Biochemist: The surface this antibody Fv covers on Campylobacter iguaniorum beta-lactamase combines several helices with a greasy stretch near the N-terminus.

The target is: MRKLVLFLFVALFLGCANNSQNLQKSSNLQTSKPRDIKLENLEKECFNGKKEACKELADSLQSKGEFEEAAKIYDYTCVKFQYIPACLSLAHLFETGKGVKQDLNVAKDIYTRACYSGDKQSCTKIR

The starting design is: VH: EVKLEESGGGLVQPGGSMKLSCAASGFTIGSVNTDWVRQSPEKGLEWVAEIVKLRHSIAIHYAESVKGRFTVSRDDSKSSVYLQMNSLRAEDTGIYYCSGEYIYYWGQGTLVTVSA VL: QVVLTQSPGIMSASPGEKVTITCSASSSVFAMYWFQQKPGTSPKLWIYSAAILASGVPARFRGSGSGTSYSLTISRMEAEDAATYYCQQNYYSATTFGGGTKLEIK

This is the structural model for those sequences.
Amino acid sequence: MRKLVLFLFVALFLGCANNSQNLQKSSNLQTSKPRDIKLENLEKECFNGKKEACKELADSLQSKGEFEEAAKIYDYTCVKFQYIPACLSLAHLFETGKGVKQDLNVAKDIYTRACYSGDKQSCTKIR
Amino acid sequence: EVKLEESGGGLVQPGGSMKLSCAASGFTIGSVNTDWVRQSPEKGLEWVAEIVKLRHSIAIHYAESVKGRFTVSRDDSKSSVYLQMNSLRAEDTGIYYCSGEYIYYWGQGTLVTVSA
Amino acid sequence: QVVLTQSPGIMSASPGEKVTITCSASSSVFAMYWFQQKPGTSPKLWIYSAAILASGVPARFRGSGSGTSYSLTISRMEAEDAATYYCQQNYYSATTFGGGTKLEIK
Repeated sequence: MRKLVLFLFVALFLGCANNSQNLQKSSNLQTSKPRDIKLENLEKECFNGKKEACKELADSLQSKGEFEEAAKIYDYTCVKFQYIPACLSLAHLFETGKGVKQDLNVAKDIYTRACYSGDKQSCTKIR
Repeated sequence: EVKLEESGGGLVQPGGSMKLSCAASGFTIGSVNTDWVRQSPEKGLEWVAEIVKLRHSIAIHYAESVKGRFTVSRDDSKSSVYLQMNSLRAEDTGIYYCSGEYIYYWGQGTLVTVSA
Repeated sequence: QVVLTQSPGIMSASPGEKVTITCSASSSVFAMYWFQQKPGTSPKLWIYSAAILASGVPARFRGSGSGTSYSLTISRMEAEDAATYYCQQNYYSATTFGGGTKLEIK
């Protein structure tokens, strides 16, 4: 698997990401599920340029086991806002292979960049 | 295996309009973003616009030089992205590339010439 | 917006020479990307995240830097390395390219 521009390419290439086979059963969904208003508000704030809301959205998706979607949002937030906390969350997904194909070299590179940017915890990850 | 192909370029007069298409084929990578980048001898590579889709939202960003004149759109059913260019100026002349996955995949480009 | 200034604009190198191309950013960026372009072709990603070589890039290439100062180095110039090299950064609402460095073989 190749590493590419920004970190997200590996995640997007994995149609067999760690999620069980998602049924792309859409549009039949006049869903009876309650709207998740918290996620809707976070998404709105994220796309209005609020990087903290972007990370919180991805964190919420990750806690629900939606690792591939979380990885996409972490990557967007890391790259477009250069928001180090989102970069670190993305690196952890690459370390563990959740939502993306495991790639320890990509994870180490992210931690290295974060360390040079002043995040001292990341410096312990690159030794 | 993703293949991007631009089309729709050609000769246009200043003040005219033109619509470029970018068609993706092969594996659709569920692209988070698609960028338009142009190239001219005078300015080299110049980012033009990006369209990003995450979950249910679309964000579009434009270079300052094209804001208000250019519009990006996407049609997922055709795996395509479009660049509508209005009020064209001579400085818009160049080769227009579409690129996906944060500029990893590049098409071959389509030439736009804006000439009086 | 972040302005990227490449130096030099043009240079020549003999086969076997060490080549260094620099990219200076007007403000600190998290990562820097490098593209190689040969005449008549599209740009190709060459180095991403400042230091990671793209697939198929020869090991004689190296990227380095952090903050506002980045470089691309070729340890020993080969004829096939003659090309224009662009740096690029992708900060929100400020995606920009450097002006390019045309590298020629002597």

Structural biologist: All structures and binding effects here are computed, and only experiments could confirm them. Numbering is sequential along each chain; I call antibody residues heavy or light, and the rest are the target's.

Biochemist: The first candidate pairs light A51S with light Y91G. The alanine has no stable partner, and the tyrosine rests against Q82. Which ranks higher, candidate or start?

Structural biologist: The candidate is predicted to bind more strongly and becomes the template, our best design so far. The pose shifts, light S51 hydrogen-bonds to D109, and light G91 grazes V79, K80 and Q82. Either swap could be responsible.

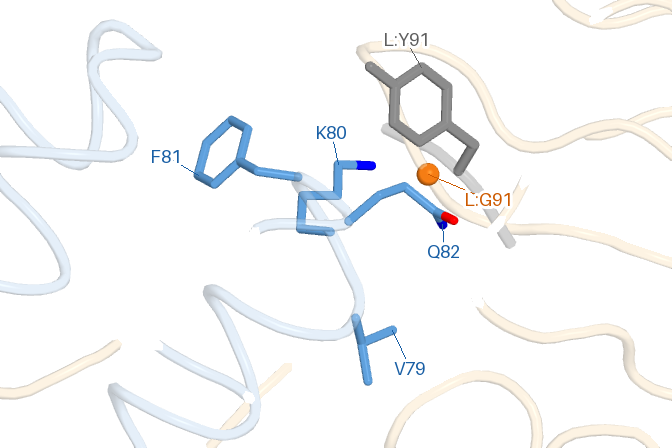
Light Y91G near V79, K80, F81 and Q82, with the old residue gray, the new orange and the target blue. Each close-up shows one of several predicted models, with close polar atoms joined by dashes; the text follows the consensus of the predictions, so the two can differ.

Biochemist: Light F30 nestles among F7, C78, Q82, I84, C87, I110, R113 and A114. Could light F30Y tighten the hold?

Structural biologist: No, the modelled hold is looser. The antibody shifts, and the tyrosine lies against K51 and F81. The largely nonpolar pocket probably accommodates a hydroxyl poorly.

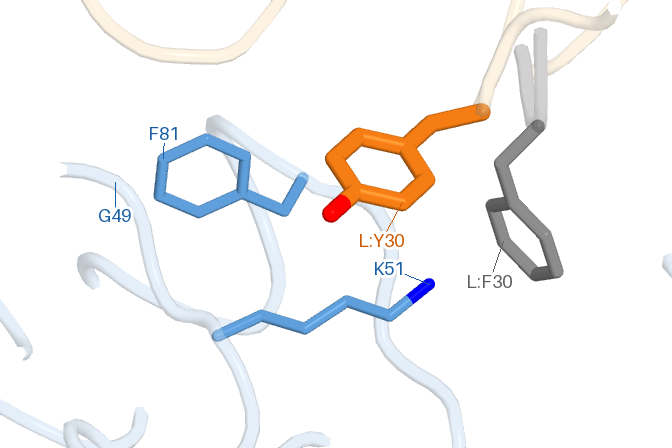
Light F30Y near G49, K51 and F81, with the old binder laid onto the new pose.

Biochemist: Heavy Y102 touches L8 and F9. How does heavy Y102V compare with the template?

Structural biologist: It is expected to bind better, so it carries forward. The valine makes no steady contact, but light F30 gains L8 and light Y48 gains F9. Less bulk may let the antibody resettle.

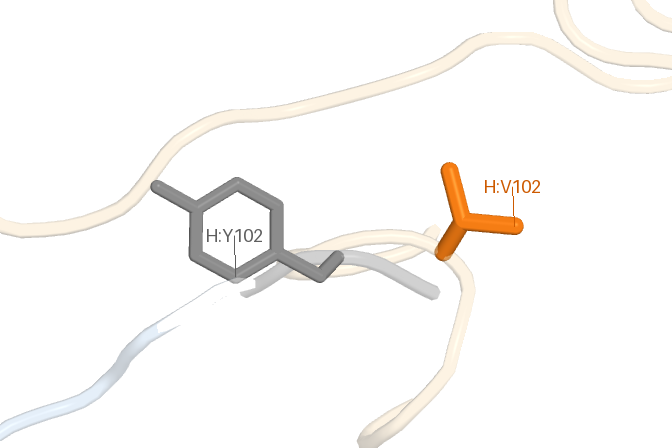
Heavy Y102V, with the old binder laid onto the new pose and no target residue close enough to draw.

Biochemist: Heavy E101 leans on V5. Which binds more strongly, heavy E101D or the template?

Structural biologist: Neither; the predictions look equivalent, and the template stays. The shorter acid still reaches V5.

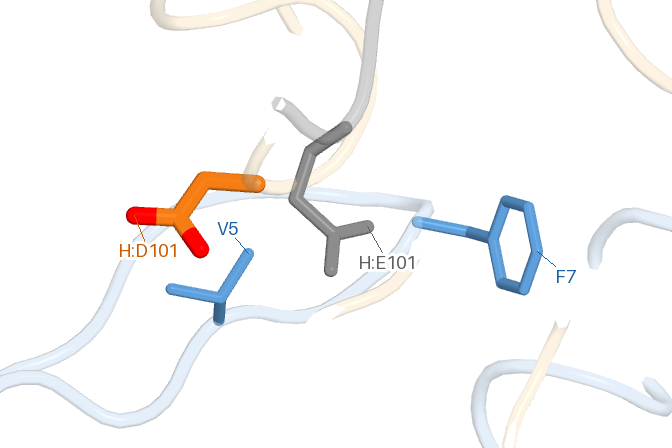
Heavy E101D beside V5 and F7.

Biochemist: Light N90 only brushes F7, V79 and K80. Could light N90G improve the grip?

Structural biologist: No, the computed grip weakens. Glycine skims V79, K80 and Q82, while light F30 loses L8. A more flexible loop may be the cost.

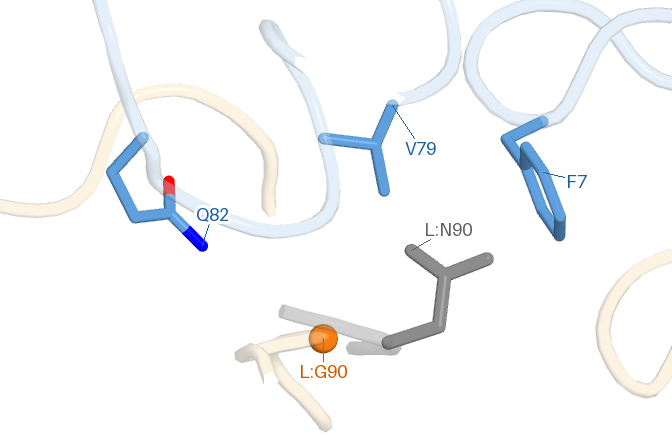
Light N90G beside F7, V79 and Q82.

Biochemist: Light S49 hydrogen-bonds to D109, R113 and the L8 backbone. How does binding fare after light S49R?

Structural biologist: Far worse, by prediction. Arginine forms a salt bridge with D75 and a backbone hydrogen bond to R113, but the pose shifts and both chains lose hydrophobic contacts. It is probably too long for this spot.

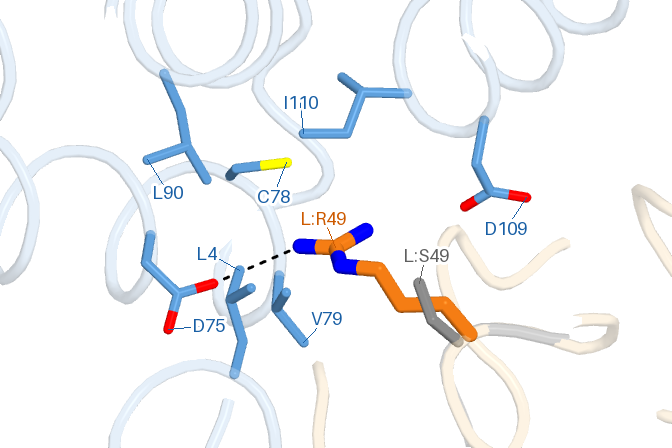
Light S49R among D75, C78, V79, D109 and I110.

Biochemist: In the current template, light F30 touches L8 as well as its helical pocket. How does light F30Y rank here?

Structural biologist: The template is predicted to bind far more strongly. The candidate adopts a different pose, with tyrosine against F81, again suggesting that the pocket disfavors the hydroxyl.

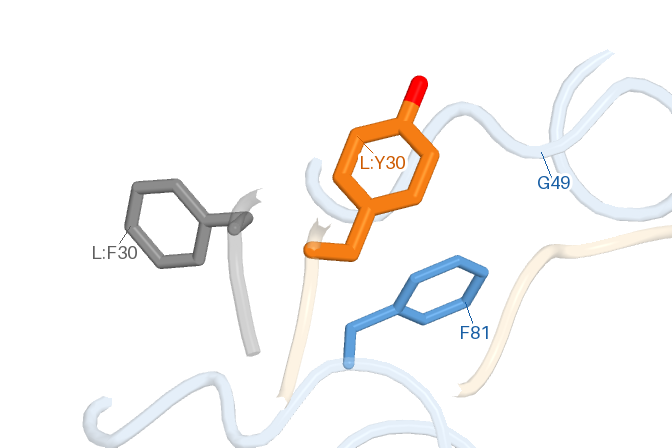
Light F30Y near G49 and F81, with the old binder laid onto the new pose.

Biochemist: Heavy V32 has no steady contact. Could heavy V32Q, combined with light F30Y at that pocket, give a tighter hold?

Structural biologist: No, the expected hold is much looser. Glutamine meets K72, but the pose shifts and tyrosine finds no stable partner. Its showing alone makes light F30Y the likely cause; the glutamine's own effect is unresolved.

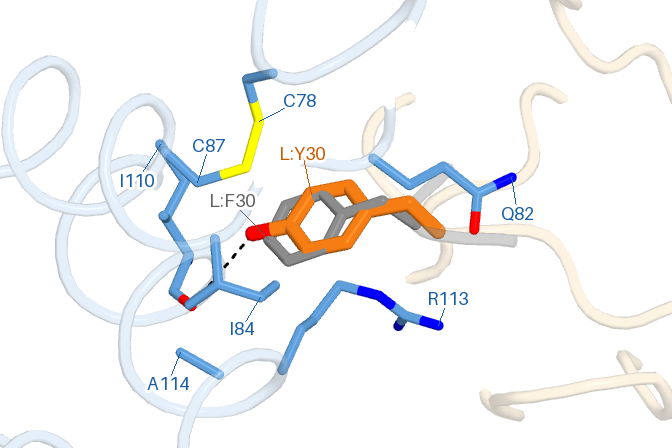
Light F30Y with C78, I84, C87, I110, R113 and A114.

Biochemist: Heavy I58 just grazes F47. How does heavy I58W compare?

Structural biologist: Modelled binding is comparable, so the template stands. Tryptophan also only grazes F47, so its extra surface apparently goes unused.

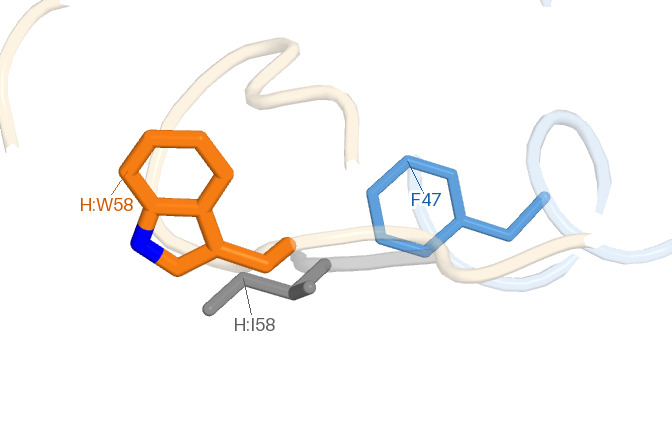
Heavy I58W beside F47.

Biochemist: Heavy R55 lies along L57, L61 and I73 and forms salt bridges with E43 and E66. Which is stronger, heavy R55F or the template?

Structural biologist: The template, by a wide predicted margin. In a different pose, phenylalanine touches L39, E43 and L61, with a backbone hydrogen bond to E43. Losing the charge pairs probably removes an anchor.

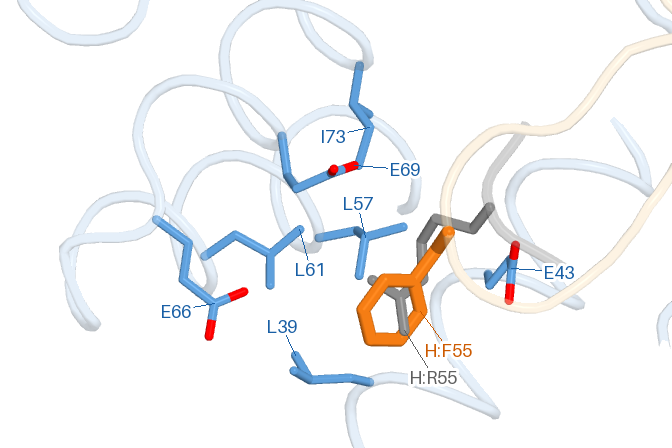
Heavy R55F among L39, E43, L57, L61, E66 and I73.

Biochemist: Heavy Y104 rests on V10 and A11. Could heavy Y104Q strengthen the hold?

Structural biologist: No, the computed hold is far weaker. Glutamine finds no lasting contact, the pose shifts, and light F30 loses L8, I110 and its bond to R113. The ring may brace the greasy stretch.

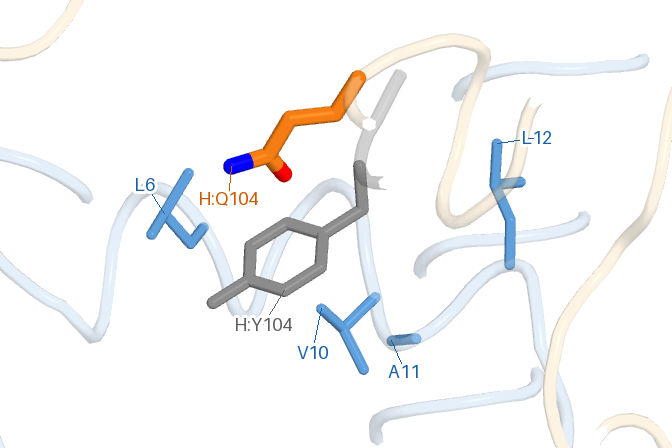
Heavy Y104Q near L6, V10, A11 and L12.

Biochemist: Light Y48, in the framework, contacts F9 and V10. Where does light Y48F leave binding?

Structural biologist: It is predicted to be worse. The pose shifts, phenylalanine has no steady partner, and light S51 loses its D109 bond. The hydroxyl seems to matter, though the template's contacts don't show why.

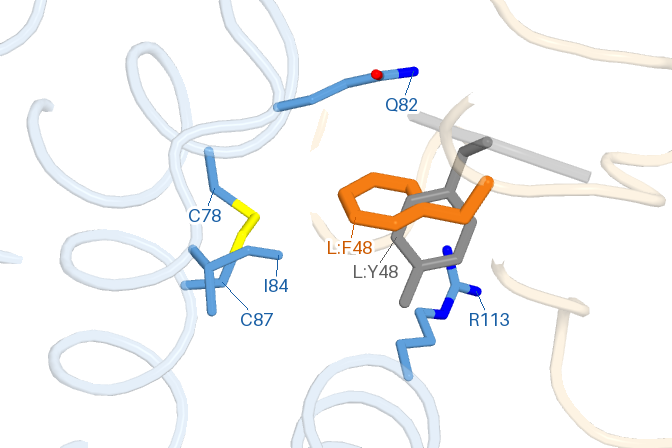
Light Y48F near C78, Q82, I84, C87 and R113, with the old binder laid onto the new pose.

Biochemist: Back to light N90, with its faint touch on F7, V79 and K80. How does light N90Q rank?

Structural biologist: It appears stronger in the prediction and becomes the template. Glutamine presses against F7 and V79, hydrogen-bonds to K80, and bonds through its backbone to Q82. The extra methylene plausibly closes a gap, although light S51 lets go of D109 and heavy Y104 of V10.

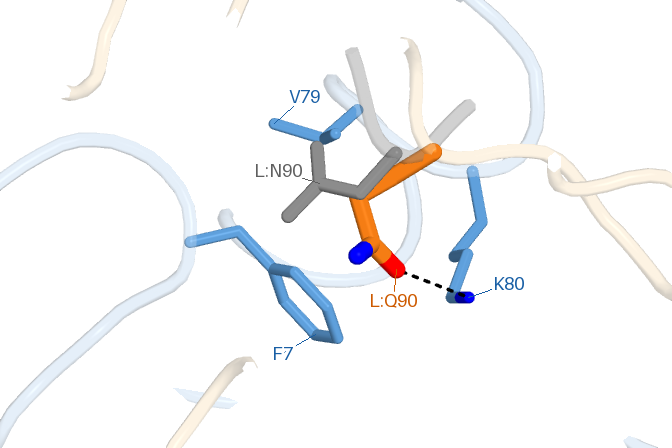
Light N90Q beside F7, V79 and K80.

Biochemist: Light I52 sits against F9. Could light I52L tighten the grip?

Structural biologist: No, the modelled grip stays similar, and the swap is not kept. Leucine retains F9, and gains and losses elsewhere seem to cancel.

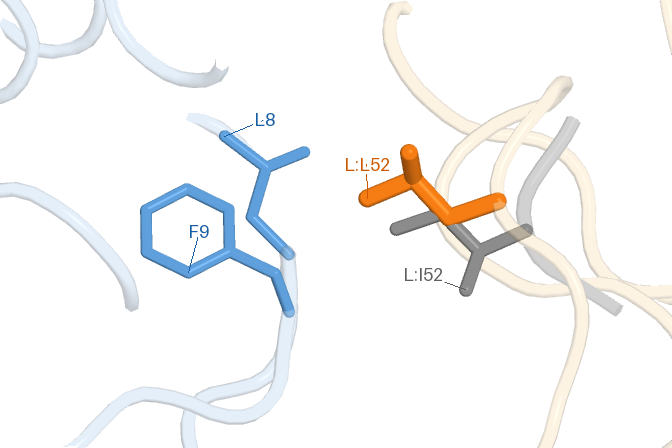
Light I52L beside L8 and F9.

Biochemist: Which design comes out best overall?

Structural biologist: The one carrying light A51S, light Y91G, light N90Q and heavy Y102V. It has a confidently modelled interface and is predicted to bind far better than the start.

Its sequence is: VH: EVKLEESGGGLVQPGGSMKLSCAASGFTIGSVNTDWVRQSPEKGLEWVAEIVKLRHSIAIHYAESVKGRFTVSRDDSKSSVYLQMNSLRAEDTGIYYCSGEVIYYWGQGTLVTVSA VL: QVVLTQSPGIMSASPGEKVTITCSASSSVFAMYWFQQKPGTSPKLWIYSASILASGVPARFRGSGSGTSYSLTISRMEAEDAATYYCQQQGYSATTFGGGTKLEIK

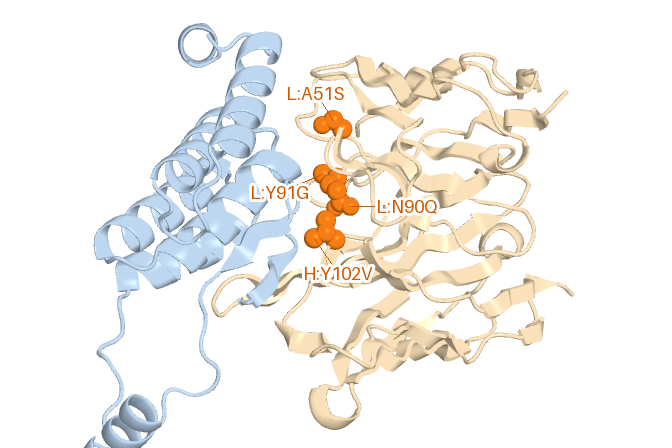
The final complex, with the target pale blue, the binder pale orange and the changed side chains as orange spheres.

Biochemist: So what does this target want from a binder?

Structural biologist: The predictions favor phenylalanine at light 30, in the pocket around I84 and I110, and positively charged arginine at heavy 55, beside E43. They prefer small, polar light S49, the longer amide of light Q90, and compact heavy V102. Tyrosine is favored at light 48, which bonds to the V10 backbone in the final model, and at heavy 104, although its direct contacts do not persist there. Light S51 and light G91 are supported only as a pair. Heavy E50 pairing with K80 and heavy L54 against F47 and Y76 also carry the interface, but remain untested.

The swaps to avoid add a hydroxyl at light 30, lengthen light 49 to arginine, strip light 90 to glycine, or remove the charge at heavy 55, the ring at heavy 104 or the hydroxyl at light 48.